# Designing a nanobody against Immunity protein 51

The target was Immunity protein 51 from Methylobacteriaceae: MAAGPSTDRETYAPFILGRSLLLVDPGLTAKAGIFRRRTGWIGNGYDWQSVATTVLTMRHPDMSGRIAFDSSADMFVARGDPADLIILAGAMRTAYHDDGLLTDVLSRAVLD

The starting nanobody, numbered sequentially along its chain, was: EVQLVESGGGLVQAGGSLRLSCVASGINLSSGATAWYRQPPGNERDWVATIFREEEFYADSVKGRFTVSRDNAKNTLYLQMNSLEPEDTATYYCWDIKNKIWGQGTLVTVSS

Co-folded model of the target and the binder:
């Protein structure tokens, strides 16, 4: 159960989807423990961008050149066409809520 | 002193409108993302809307009824709430994502 503020009622929770796809606190740091099991990962916005890049390479390579990122330590930000962002949002939500999948994605990811 | 102060709450009939304000001091709201959350009585804080640069993000339950905006000259975040419903009854909080600070809240009560 979330200890504080939540986006749990949203379709792609904890990601927020508008003209961009965002992940911010508290959802951003809630998974930091999984990231920190691996050297060099801390679960910040740049790390979630690496998750996104890996997911795109694995499952949607045709989209990878159409997604732009604008992430920081404090947030994950992806930009693209609305249809592409919907696909990415779903994939990211799936990885977020499946610790095994997230762990697997991280094993394949490149640190930025 | 770093502070967020919400105002503009009150009692309103269903179908009515209110405009909430969040005045920031000690930080610059335009440097990051700022959000409105609400806490219905006896419940957790739920995300309502976020503004990041020039992009607006809305929870599904408020899309088309609420508008988030920011006045950089006044260092103030706004939430225009139209077509209010009893389910919108909550204490509304301003949240600065980068600095991780909350305001004190302003109560909105929507009567049927």
């Amino acid at each position: 159960m979330a200890a504080g503020p939540s986006t749990d009622r949203e379709t792609y929770a904890p990601f927020i989807l508008g003209r961009s796809l965002l992940l911010v606190d508290p959802g951003l740091t809630a998974k930091a423990g999984i990231f920190r099991r691996r050297t060099g990962w801390i679960g910040n916005g740049y790390d979630w961008q690496s998750v996104a890049t890996t997911v795109l390479t694995m499952r949607h390579p045709d989209m990878s050149g159409r997604i732009a990122f604008d992430s920081s330590a404090d947030m994950f930000v992806a930009r693209g066409d609305p249809a592409d962002l919907i696909i990415l949002a779903g994939a990211m939500r799936t990885a977020y809520h499946d610790d095994g999948l997230l762990t697997d994605v991280l094993s394949r990811a490149v640190l930025d | 002193e770093v502070q967020l102060v919400e105002s503009g709450g009150g009692l309103v009939q269903a179908g009515g409108s209110l405009r909430l304000s969040c005045v920031a001091s000690g930080i610059n709201l335009s440097s990051g993302a700022t959000a409105w959350y609400r806490q219905p009585p006896g419940n957790e804080r739920d995300w309502v809307a976020t503004i990041f640069r020039e992009e607006e993000f809305y929870a599904d339950s408020v899309k088309g009824r609420f508008t988030v905006s920011r006045d950089n000259a006044k260092n103030t975040l706004y939430l225009q709430m139209n077509s209010l419903e009893p389910e919108d009854t909550a204490t509304y909080y301003c949240w600065d994502i980068k600095n991780k600070i909350w305001g004190q809240g302003t109560l909105v009560t929507v009567s049927s």

Every structure and binding outcome here was computed, and none was measured in an experiment.

## CDR2 beside the target's M75 and D70

With F52W, predicted binding improved. In the binder's CDR2, F52 had rested against the target's M75. The larger tryptophan also reached L22, V77 and R79, probably covering more of this largely hydrophobic patch. This variant became the incumbent, the design to beat.

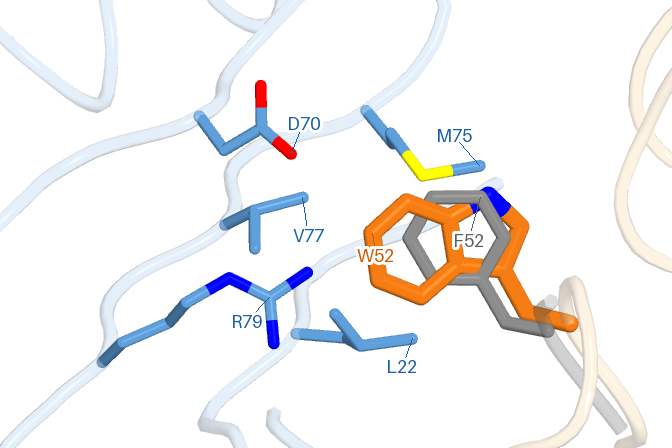
F52W beside target L22, D70, M75, V77 and R79, with the old side chain gray, the new one orange and target residues blue. Each close-up shows one of several predicted models, with close polar atoms joined by dashes; some don't hold up in repeat predictions, and the text doesn't count them.

When R53G was introduced into the incumbent, predicted binding was greatly weakened. The binder's R53 had formed a salt bridge with target D70, despite lying near the positive R79. Glycine has no side chain to offer, and the variant found no reliable docking position.

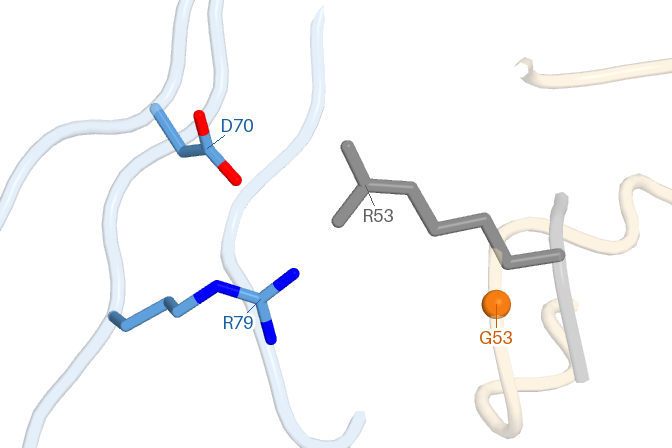
R53G with target D70 and R79.

## The target's I16 to L22 stretch and nearby aspartates

F57Y and I97N together strengthened modelled binding. The binder's Y57 still lay along target I16, L17, G18 and L22, and added a hydrogen bond to the S20 backbone. In CDR3, N97 kept isoleucine's contact with target V24, while its polar side chain suited the backbone of D25 and D74, hydrogen-bonding to both.

Nearby, binder K98 gained a salt bridge to target D74, and K100 settled against D25. Binder T50 lost its packing on I16, and E55 its bond to the S20 backbone. Both swaps were carried forward, with the credit undivided.

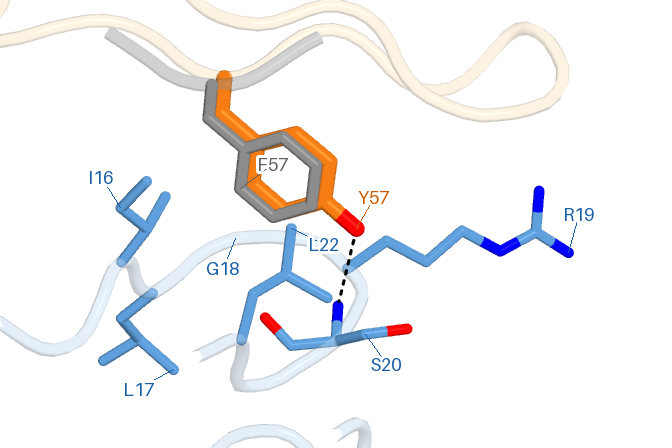
F57Y with target I16, L17, G18, R19, S20 and L22.

With R53K and Y57D, predicted binding fell sharply, and no dependable pose emerged. Lysine kept the positive charge that had paired with target D70, but aspartate put a small charged group where a ring had covered I16 and L22. That looked the harsher change, though neither was tested alone.

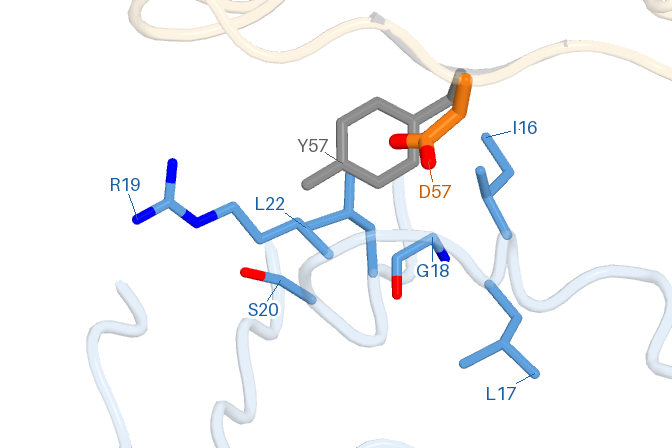
Y57D, laid onto the earlier design's pose, with target I16 through S20 and L22.

When E55Y, Y57S and A59R entered the incumbent, computed binding became much weaker, with no convincing pose. The binder gave up both the ring at 57 and the acid at 55, which had paired with target R79 and hydrogen-bonded to S20. A59 had only grazed target E10. Any of the swaps could have contributed.

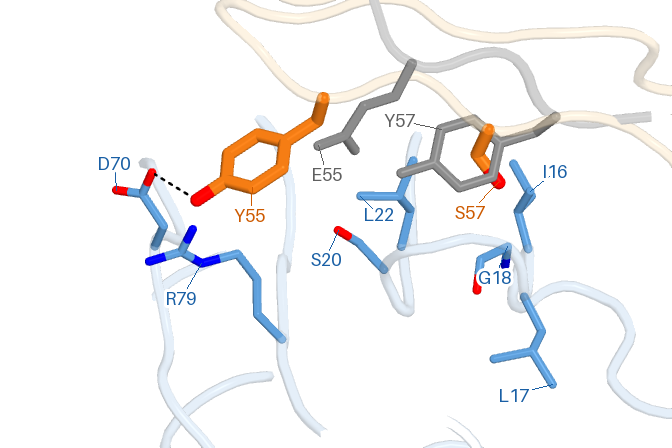
Y57S and E55Y with target I16, L17, G18, S20, L22, D70 and R79.

## Across the binder's loops

N28D left predicted binding essentially unchanged. This CDR1 position made no lasting contact with the target as either amide or acid, so the new charge presumably had little to act on. The incumbent stayed.

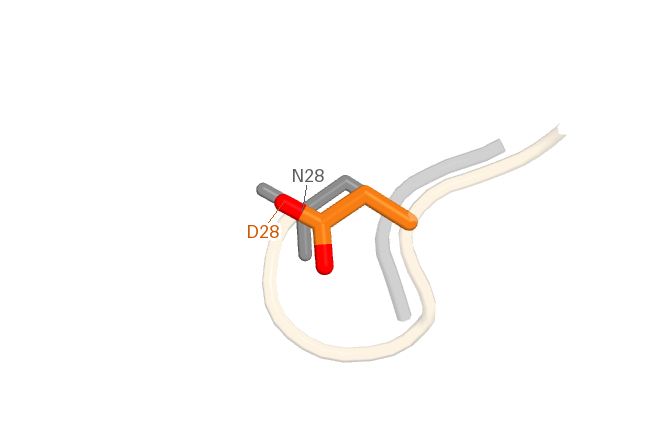
N28D, with no target residue close enough to draw.

With R53G, now in the design carrying Y57 and N97, modelled binding weakened. The salt bridge to target D70 vanished, and glycine made no persistent contact in its place. The penalty was milder than before, perhaps because the rest of the interface now held better.

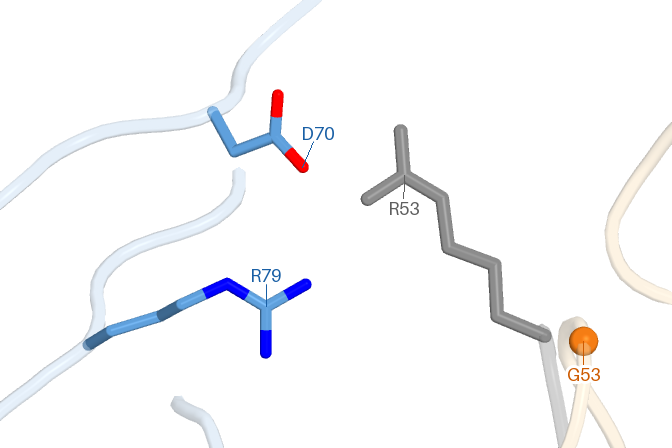
R53G with target D70 and R79.

When A33S, T50N and N97T were introduced, predicted binding dropped steeply. At binder position 97, threonine still touched target V24 but lacked asparagine's backbone hydrogen bonds, and K98 lost its salt bridge to D74. S33 gave up alanine's faint contacts with target V24 and M75, while N50 merely brushed I16 and V24. New packing between binder Y37 and target P26 apparently could not compensate.

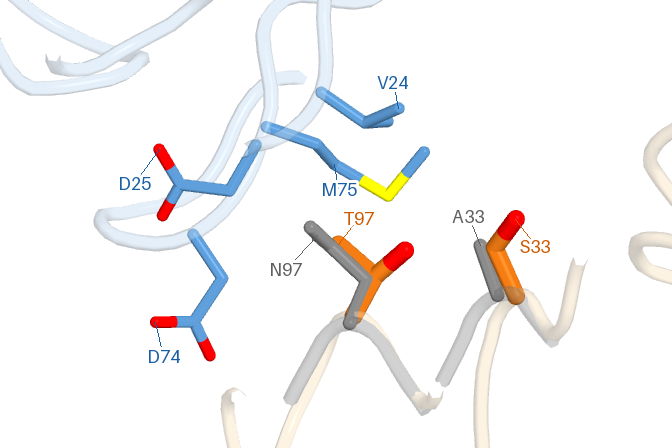
N97T and A33S with target V24, D25, D74 and M75.

W52F, Y58S and W95Y together strengthened predicted binding. The restored F52 packed against target L22, M75 and V77, though not R79. Binder position 58 had no stable contact before or after. In CDR3, W95 had packed against target D25 and bonded to its backbone, whereas Y95 hardly reached it.

These contacts did not explain the gain, but the result showed that tryptophan was not required at 52. All three swaps passed into the new incumbent.

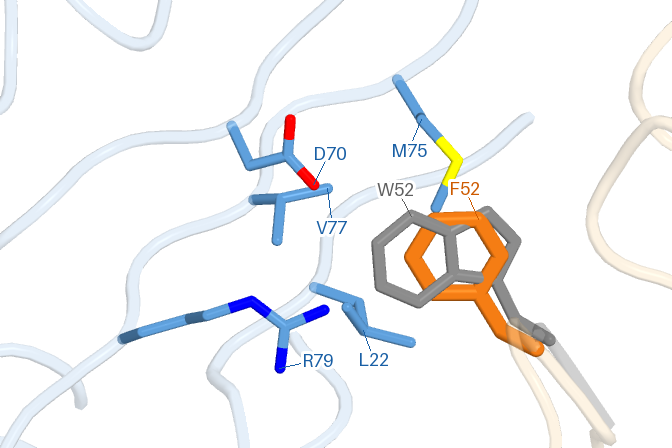
W52F with target L22, D70, M75, V77 and R79.

## Binder position 57 and the surrounding surface

With E55N, Y57F and Y95Q, computed binding weakened greatly, and the complex had no trustworthy pose. Neutral asparagine could not keep the binder's salt bridge to target R79, a plausible cause. Position 57 also lost its hydroxyl, although phenylalanine had docked there in the starting design, and position 95 had offered little contact to lose.

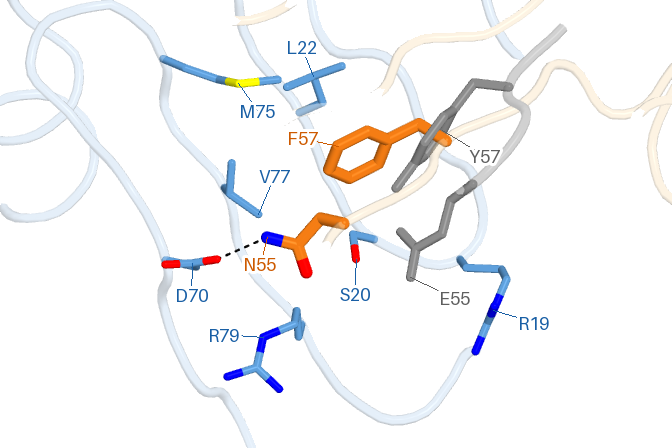
Y57F and E55N with target R19, S20, L22, D70, M75, V77 and R79.

When Y95M was introduced, predicted binding stayed about level. Methionine packed against target D25 more closely than tyrosine had, while binder K100 lost a salt bridge to D74. The effects may have offset each other, and the incumbent kept Y95.

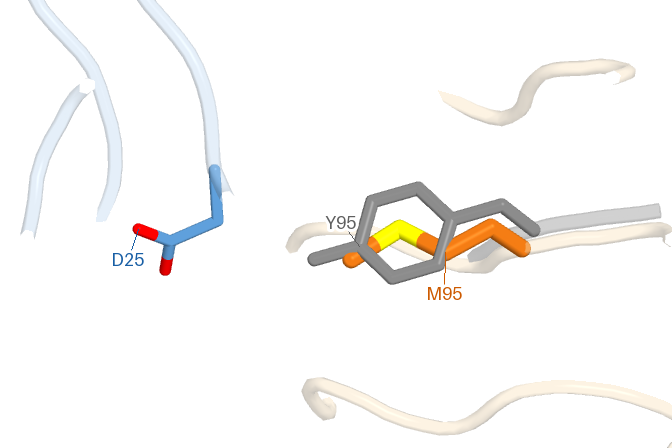
Y95M with target D25.

Y57V and N97S greatly weakened modelled binding. The binder's short V57 reached target I16 and G18 but no longer L17, S20 or L22. S97 touched target V24 and D25 without asparagine's backbone bonds. The pose shifted, and binder E55 gained hydrogen bonds to R19 and S20, while A33 lost its packing on M75 and D60 its bond to E10.

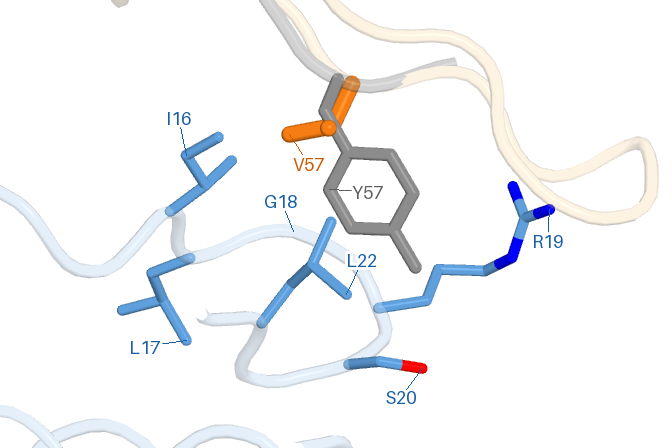
Y57V with target I16 through S20 and L22.

With Y57K, S58Y and K98R, predicted binding suffered badly, and the docking became uncertain. Y58 had been present in earlier incumbents, and arginine preserved the charge that had faced target D74. Suspicion therefore fell on K57, a flexible, charged chain replacing a ring on a largely nonpolar surface, though this swap was not isolated.

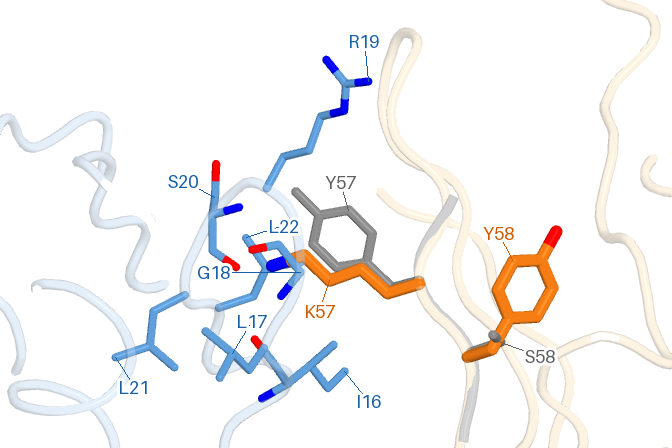
Y57K and S58Y, laid onto the earlier design's pose, with target I16 through L22.

When S58N was introduced, computed binding hardly moved. Neither serine nor asparagine engaged the target steadily, which suggested some freedom at this binder position. S58 was retained.

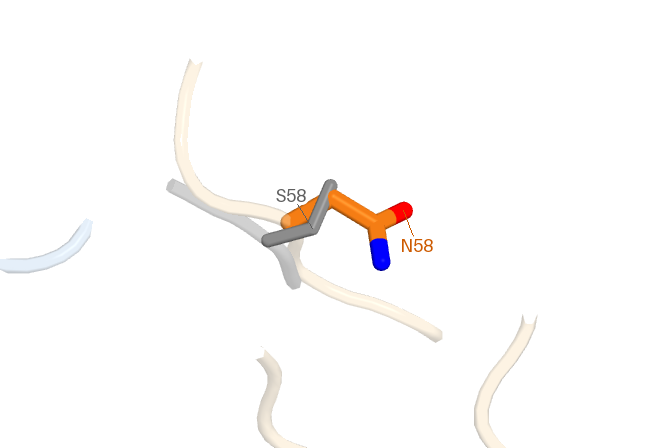
S58N, with no target residue close enough to draw.

A33Q and Y57F weakened predicted binding by a wide margin, leaving no credible pose. The binder's A33 had sat against target M75, where the longer, polar glutamine may not have fitted. Since F57 had docked in earlier designs, the missing hydroxyl seemed an incomplete explanation, though it could have contributed.

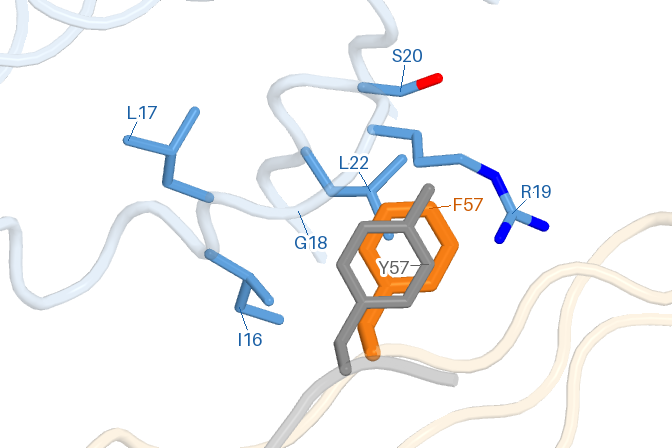
Y57F with target I16 through S20 and L22.

With F52Y and Y57L, modelled binding was far weaker. The binder's Y52 kept target L22 and M75 but lost V77, and L57 held only I16. Binder E55 lost its salt bridge to R79 while gaining a bond to the R19 backbone, and A33 came off M75. Hydrophobicity alone seemed insufficient at 57, although the added hydroxyl at 52 may have shared the blame.

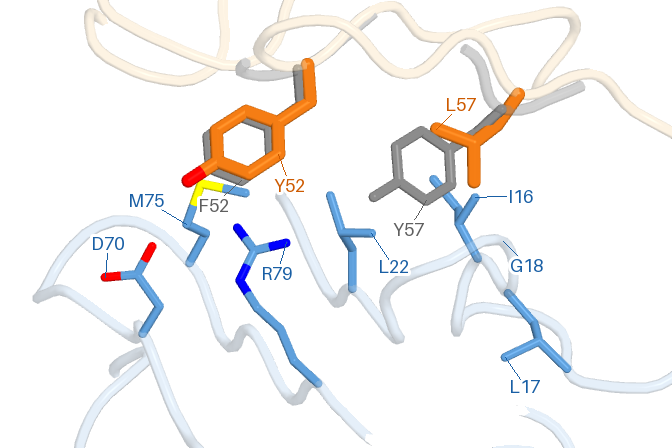
Y57L and F52Y with target I16, L17, G18, L22, D70, M75 and R79.

## Around the target's D25, D70 and D74

When N97T was introduced alone, predicted binding was weakened. Threonine kept the contact with target V24 but lost the hydrogen bonds to the D25 and D74 backbone. Binder K98 again lost its salt bridge to D74, and A33 its packing on M75. This isolated swap suggested that asparagine both gripped the target and positioned its neighbours.

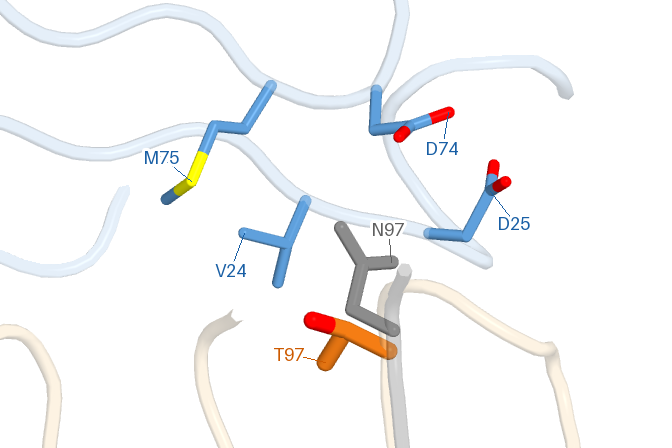
N97T with target V24, D25, D74 and M75.

R53P severely weakened computed binding, and no reliable pose remained. Like glycine, proline could not form the binder's salt bridge to target D70, and its rigid ring may also have distorted CDR2.

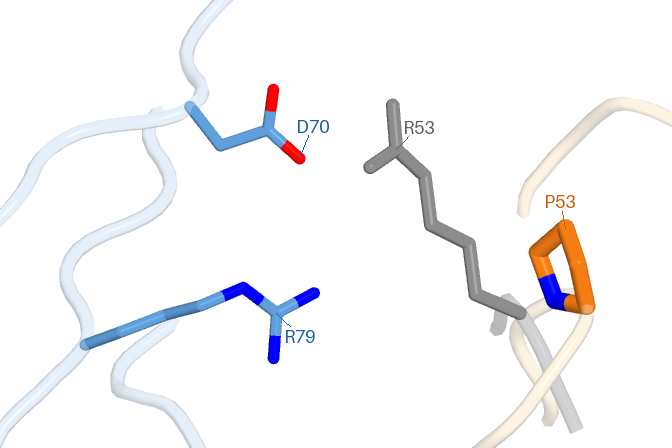
R53P, laid onto the earlier design's pose, with target D70 and R79.

## What the target wanted

The best design overall was the incumbent established by W52F, Y58S and W95Y. It differed from the start by F57Y, Y58S, W95Y and I97N, had a confidently modelled interface, and was predicted to bind far better.

Its sequence was: EVQLVESGGGLVQAGGSLRLSCVASGINLSSGATAWYRQPPGNERDWVATIFREEEYSADSVKGRFTVSRDNAKNTLYLQMNSLEPEDTATYYCYDNKNKIWGQGTLVTVSS

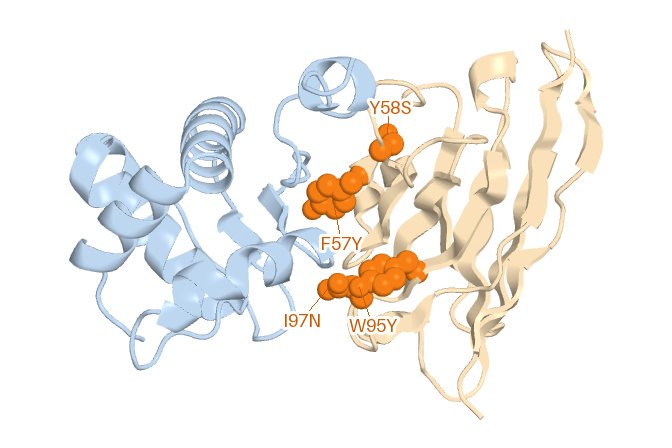
The whole final complex, with the target pale blue, the binder pale orange and side chains that differ from the start as orange spheres.

The predictions favored two aromatic rings in the binder's CDR2: tyrosine at 57, along target I16 to L22, and phenylalanine or tryptophan at 52, over L22, M75 and V77. Beside them, they favored complementary charges, with binder R53 facing target D70 and binder E55 facing R79. In CDR3, they favored asparagine at 97 for its hydrogen bonds to the target backbone, with K98 and K100 meeting target D74 and D25. Binder W47 on target E10 and I16, and D46 on R9, added framework contacts that were never varied.

Binder positions 28, 58 and 95 showed some tolerance. The clearest swaps to avoid were glycine or proline at 53 and threonine at 97. The predictions also disfavored every variant that removed the ring at 57, the acid at 55 or the small alanine at 33, though those changes always came with others.